# Reviewing a minibinder for a Streptomyces ricin-domain protein

The target is a RICIN domain-containing protein from Streptomyces, possibly a single domain of it.

Target sequence: MFNAVMQGWKRKTGSRARMWVIGAAFVTASAAMTSPASASTSGWFGLETYYNNGAGLSVDFCLDSNANKQVYVNLCQVPGNKNQDWTWQAYSGDYYQIKDEATGYCLDSNASGQVYTNPCQTPGNLYQDWYMPGKPGTTFVQDRATGRELALDDPSPNAPVHTTPPNGSDWNLIQ

Starting binder, 77 residues: MKKKKFKVVDVEKLDENITRFTLESDGEYVMVRIDDRFDVSDIEKDDWVEFGSDNFPDGPNLVGVELKYIKKIKKKQ

Here is the predicted structure of the unmutated complex.
Amino acid sequence: MFNAVMQGWKRKTGSRARMWVIGAAFVTASAAMTSPASASTSGWFGLETYYNNGAGLSVDFCLDSNANKQVYVNLCQVPGNKNQDWTWQAYSGDYYQIKDEATGYCLDSNASGQVYTNPCQTPGNLYQDWYMPGKPGTTFVQDRATGRELALDDPSPNAPVHTTPPNGSDWNLIQ
Amino acid sequence: MKKKKFKVVDVEKLDENITRFTLESDGEYVMVRIDDRFDVSDIEKDDWVEFGSDNFPDGPNLVGVELKYIKKIKKKQ
């Protein structure tokens, strides 16, 4: 018997008999699916960079965004700047939805390696699923849809973020 | 020699040789790591510090700065 097909299908979780299904049908699933925000983790995506060529000073940059859905890095302004505050919530294993606290949008990408935010479409949109196996601490951040990793070329204020084939940048998850 | 002054908002020892500072100037922040090339052992949260360098960019950005000294100061003038 080839369990691969049948196993992957088994959602034993919350078997259908989620009592009250009917009672909740009206108000339901969408609202309930967003309720567990308390299970998520909040923090900052700091770039682990060494910039001063051994001059004894390095500058940390943080993943940043805005209401126009652009994603870049900027000088870390934490605490105090919600555009640099991200919530990451495990969807399955080490795959995460990553949401900007200022906008409520989710980190998103495409096959061309562009990175931006969009309304959250998890589950179902693999471009908004990010693999982060090194949590907590330093990790790469890999788009599930493409296998590409979150990166930038040279860190500077407002430097845009993109994805590259492995290996991208290493990100320090700061809480 | 140019000078920039910052308030220390946070201090974290990352290891015995590296300290991370969150610094604030005029409502803007910069987070830096300083290694043991500079003696920062007496710098604490809420202190003021002065950075000295010949190549500061405009604003609070310290990227690419060749730091000459860090010293604790009484407060920003």

The site centers on a target strand running from Leu57 to Phe61, flanked by Glu48 to Gly56 and Leu75 to Pro79. The binder's third strand lies alongside, with Met31, Arg33 and Asp35 making backbone hydrogen bonds to target Asp60, Ser58 and Gly56.

All structures and binding effects here are computed, not measured. Each step mutates the template, meaning the best design so far.

## Step 1: histidine in place of Phe51

This mutation is predicted to weaken affinity sharply. Phe51, on the binder's fourth strand, only grazes target Leu57, yet the variant has no reliable placement. So light a contact hardly explains the loss; the ring may support the binder's own fold.

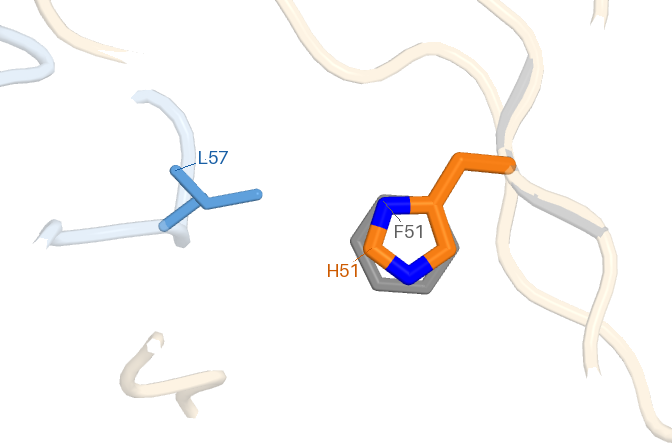
Histidine in place of Phe51 near target Leu57, overlaid on the earlier pose, with old side chain gray, new orange and target blue. In every panel, a dashed line is a polar contact in that particular model; the discussion ignores those that don't recur across predictions.

## Step 2: isoleucine in place of Glu28, lysine in place of Arg33

After these third-strand mutations, the binder is predicted to bind more loosely. Ile28 loses a faint touch on target Gln77, while Lys33 keeps the backbone bond to target Ser58 and the salt bridge to Asp60. The contacts offer no clear cause.

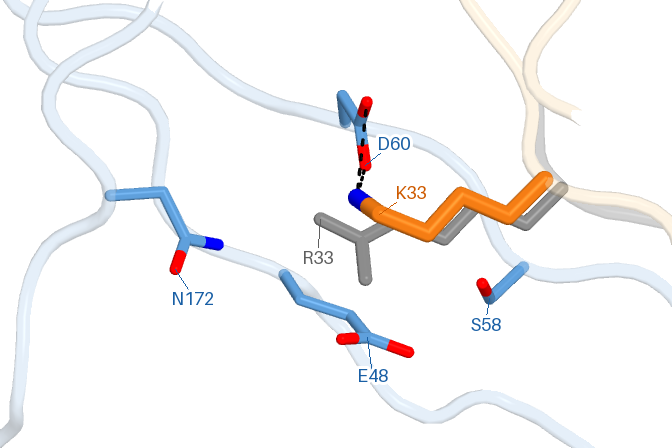
Lysine in place of Arg33, with target Glu48, Ser58 and Asp60.

## Step 3: phenylalanine in place of Tyr29, glutamate in place of Leu67

Modelled engagement of the target wanes greatly, leaving no dependable pose. In the template, Tyr29 rests against target Gln77 and loop residue Leu67 against target Leu57. A charge beside that leucine seems costlier than a lost hydroxyl, but neither is tested alone.

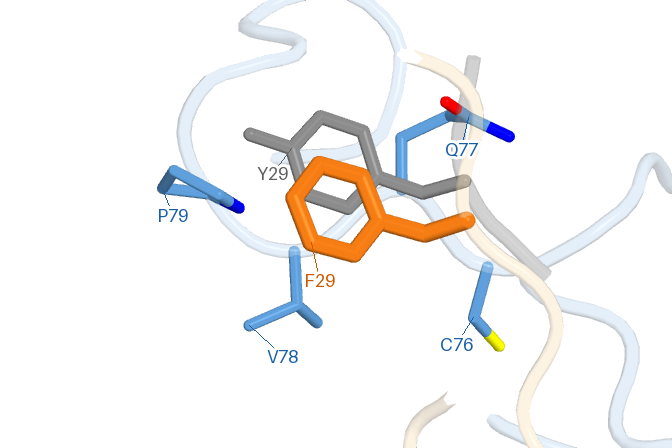
Phenylalanine in place of Tyr29, with target Cys76 to Pro79.

## Step 4: histidine in place of Arg33, asparagine in place of Ile34

Predicted affinity declines steeply for this variant, and its position becomes uncertain. Histidine is shorter and mostly uncharged, a poor substitute in the salt bridge to target Asp60. Asparagine puts a polar group where Ile34 meets target Leu57. Either could be responsible.

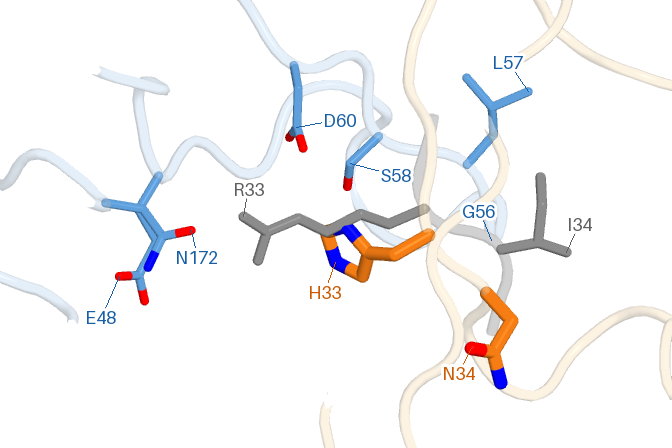
Histidine in place of Arg33 and asparagine in place of Ile34, overlaid near target Leu57, Ser58 and Asp60.

## Step 5: alanine in place of Glu28, leucine in place of Phe51 and of Gly64

Together these appear highly unfavorable to modelled binding. The original residues only brush the target, at Gln77, Leu57 and Tyr51/Asn52 respectively, yet no convincing complex forms. Losing the ring or the loop's flexible glycine may disturb the binder's shape.

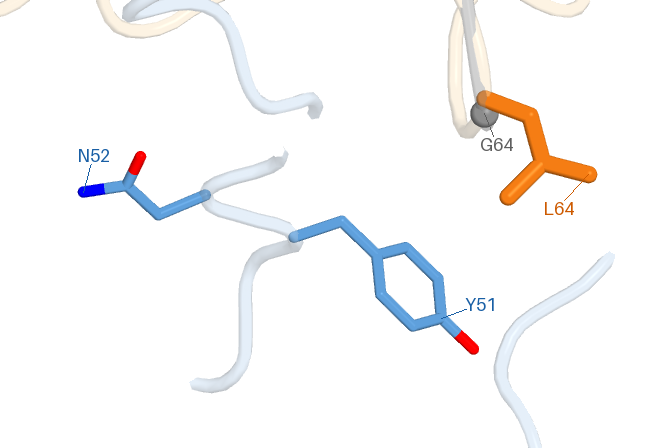
Leucine in place of Gly64, with target Tyr51 and Asn52.

## Step 6: asparagine in place of Arg20

This single mutation weakens predicted affinity severely. Arg20 reaches from the binder's second strand to form a salt bridge with target Asp60. Short, neutral asparagine cannot do so, and the pose becomes unreliable, suggesting that the charge pair anchors the complex.

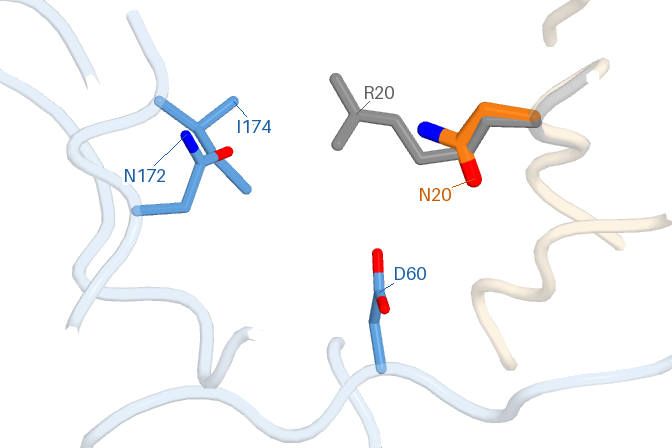
Asparagine in place of Arg20, overlaid near target Asp60, Asn172 and Ile174.

## Step 7: glutamine in place of Arg20, aspartate in place of Arg37

With both mutations, the binder is expected to bind far more loosely, with no settled placement. Glutamine also lacks the charge for target Asp60, which may be explanation enough. The cost of replacing loop residue Arg37, which hydrogen-bonds to the backbone of target Gly54, cannot be separated.

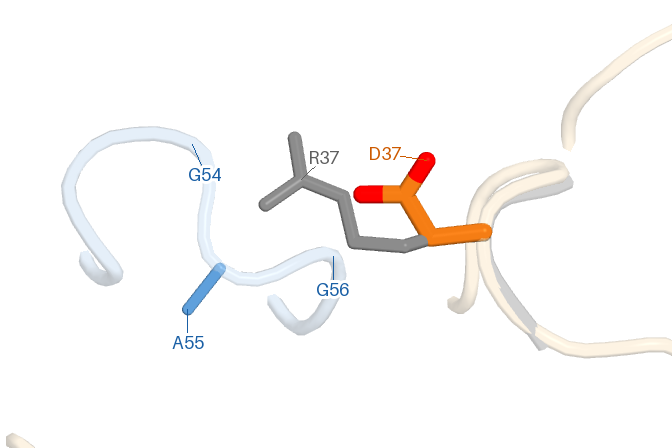
Aspartate in place of Arg37, overlaid near target Gly54, Ala55 and Gly56.

## Step 8: glutamine in place of Leu62

Computed engagement falls away dramatically, and no trustworthy pose remains. The binder's Leu62 sits in a loop, lightly touching target Leu57 and Val59. A polar amide may suit this greasy patch poorly, or may unsettle the loop.

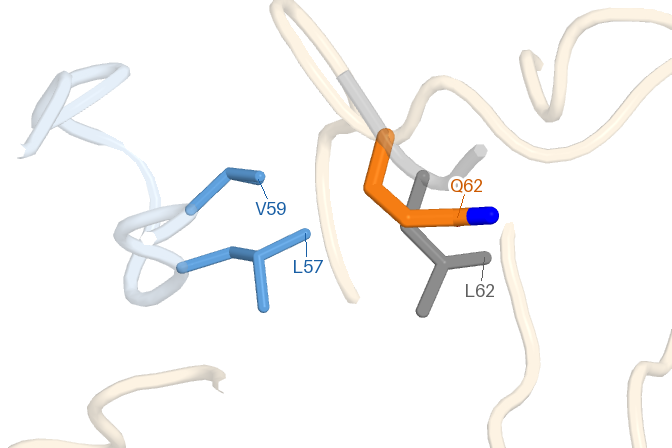
Glutamine in place of Leu62, with target Leu57 and Val59.

## Step 9: aspartate in place of Ile34, glutamate in place of Asp35

Expected affinity drops heavily, and the binder cannot be placed with confidence. Ile34 ordinarily leans on target Leu57, while Asp35 pairs with target Gly56. A carboxylate against leucine is the likelier problem, though the mutations come together.

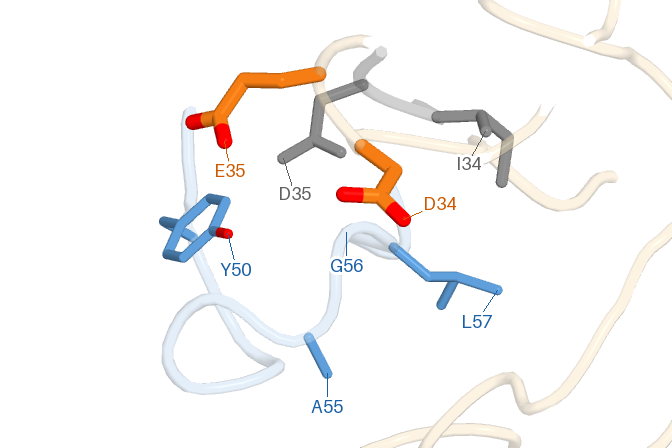
Aspartate in place of Ile34 and glutamate in place of Asp35, overlaid near target Gly56 and Leu57.

## Step 10: threonine in place of Val63

This mutation appears favorable to predicted binding, and the variant becomes the template. Loop residue Val63 contacts target Tyr51, Val59 and Phe61; threonine, similar in shape but polar, keeps only Tyr51. The pose shifts, and the binder's Arg20 and Arg33 now form salt bridges with target Glu48 as well as Asp60. The gain may come from this repositioning.

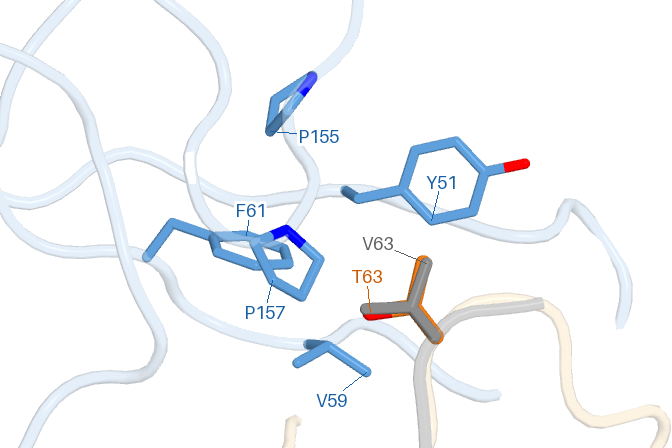
Threonine in place of Val63 near target Tyr51, Val59 and Phe61, with the old binder overlaid on the new pose.

## Step 11: arginine in place of Met31, tyrosine in place of Arg33, leucine in place of Ile34

These mutations weaken predicted affinity. Arg31 gains a salt bridge to target Asp60 but loses contact with Cys76. Tyr33 hydrogen-bonds to Asp60, giving up both of arginine's salt bridges, and Leu34 still skims target Leu57. As the pose shifts, the binder's Arg20 loses Asp60 and its Asp35 loses Gly56. New nonpolar contacts elsewhere apparently do not compensate.

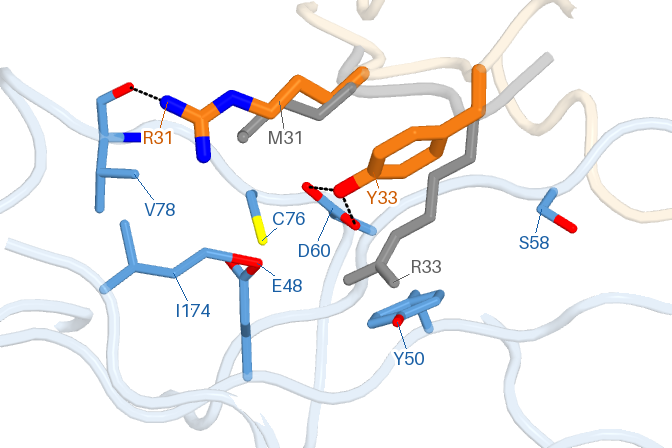
Arginine in place of Met31 and tyrosine in place of Arg33, with target Glu48, Asp60 and Cys76.

## Step 12: tyrosine in place of Asp35 and of Phe38, isoleucine in place of Leu62

After these mutations, the binder is predicted to bind much more loosely. Tyr35 hydrogen-bonds to target Glu48, but both it and Tyr38 let go of target Gly56. Ile62 sits closer against target Leu57, while the shifted pose breaks the bridge from binder Arg20 to Glu48. Fraying of the strand pairing is a plausible cause.

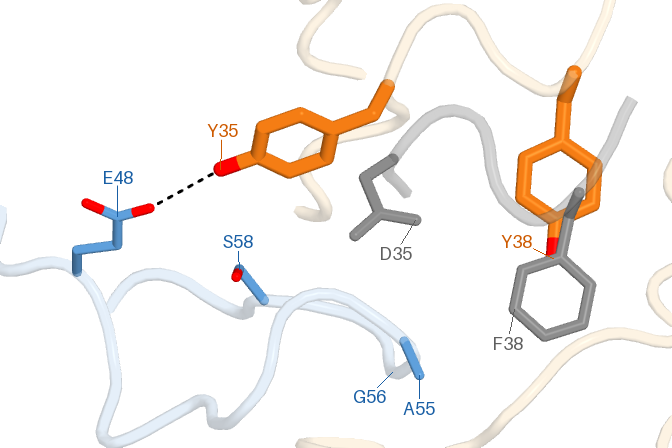
Tyrosine in place of Asp35 and of Phe38, with target Glu48, Ala55 and Gly56.

## Step 13: leucine in place of Glu28, threonine in place of Arg37, glutamate in place of Lys75

Modelled engagement strengthens, and all three mutations enter the template. Leu28 still just grazes target Gln77, Thr37 gives up the hydrogen bond to target Gly54, and binder position 75 stays out of contact. The gains lie elsewhere: the backbones of binder Leu62 and Gly64 bond to target Asn53, and Leu67 settles against target Leu57. No single mutation can be credited.

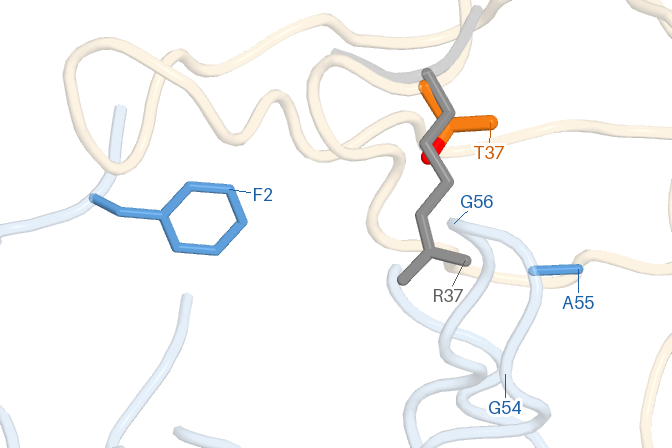
Threonine in place of Arg37, with target Gly54, Ala55 and Gly56.

## Step 14: glutamate in place of Asp10, leucine in place of Tyr29

Predicted affinity holds roughly steady, and the template is kept. Position 10, on the binder's first strand, makes no lasting contact. Leu29 retains the backbone bond and side-chain contact with target Gln77 but loses Val78 and Pro79, suggesting that the ring is dispensable.

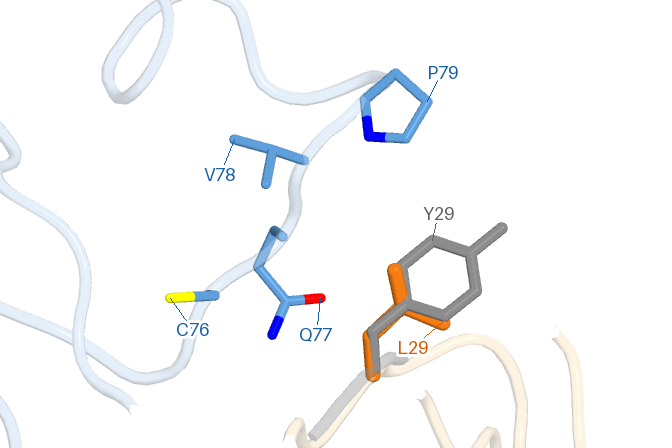
Leucine in place of Tyr29, with target Gln77, Val78 and Pro79.

## Step 15: asparagine in place of Thr22, proline in place of Asp58

The pair appears favorable to computed binding and is carried forward. On the binder's second strand, Thr22 merely brushes target Val78, whereas Asn22 hydrogen-bonds to its backbone. Pro58 makes no steady contact but may stiffen its loop. Either could contribute.

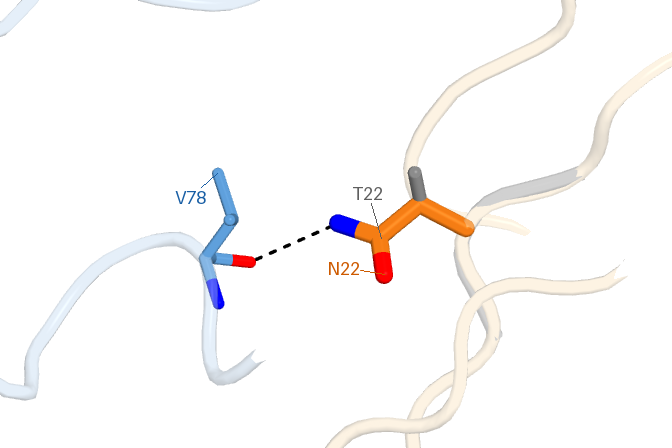
Asparagine in place of Thr22 near target Val78, with the old binder overlaid on the new pose.

## Step 16: threonine in place of Asp10

This mutation leaves predicted affinity about as it is, and is not adopted. Neither side chain holds a contact with the target, so the charge here seems unimportant.

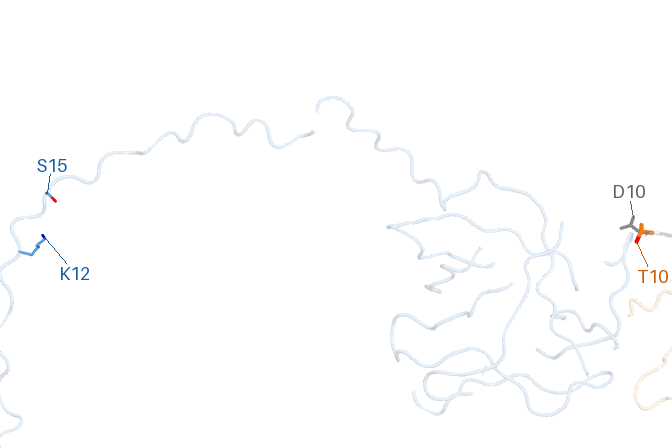
Threonine in place of Asp10, with target Lys12 and Ser15.

## Step 17: phenylalanine in place of Asn22

After this mutation, the binder is expected to bind more loosely, so Asn22 stays. The ring cannot hydrogen-bond to target Val78 and only skims Cys76, Val78 and Pro79. The binder's Tyr29 and Met31 also lose Val78. This spot seems to reward a hydrogen bond over bulk.

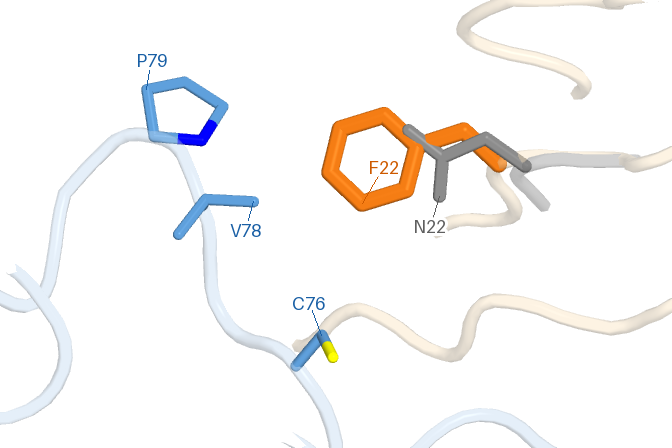
Phenylalanine in place of Asn22, with target Cys76, Val78 and Pro79.

## The resulting design

The best design comes from step 15 and carries Asn22, Leu28, Thr37, Pro58, Thr63 and Glu75. It is predicted to bind far better than the starting binder, with a confidently modelled interface.

Final sequence: MKKKKFKVVDVEKLDENITRFNLESDGLYVMVRIDDTFDVSDIEKDDWVEFGSDNFPPGPNLTGVELKYIKKIKEKQ

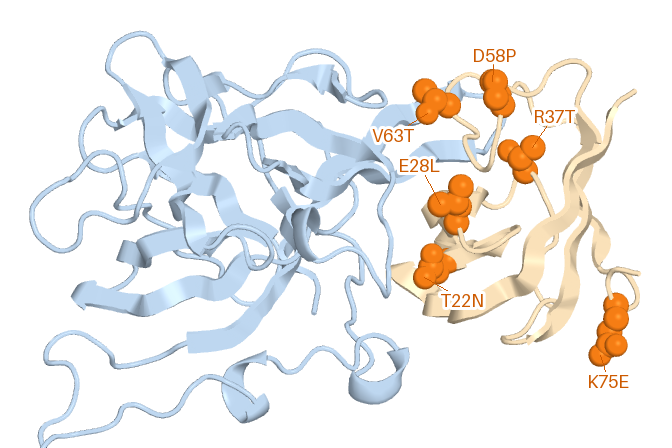
The final complex, with target pale blue, binder pale orange and mutated side chains as orange spheres.

## What this target wants

The predictions favor a binder strand paired through positions 31, 33 and 35 with target Asp60, Ser58 and Gly56. Arginines at binder positions 20 and 33 meet target Glu48 and Asp60, and the evidence is firmest for Arg20.

Around target Leu57, they favor nonpolar binder residues: Val32, Ile34, Phe51, Leu62, Val65 and Leu67. Only Phe51 and Leu62 are tested singly. At the edges, they favor threonine at binder position 63 beside target Tyr51, a loop backbone that can bond to target Asn53, and asparagine at binder position 22 for the backbone of target Val78. Binder positions 10 and 29 show some tolerance, and Arg37 is replaceable.

The predictions argue against neutralizing Arg20, putting polar or charged groups beside target Leu57, placing a bulky ring at binder position 22, and loosening the strand pairing at target Gly56.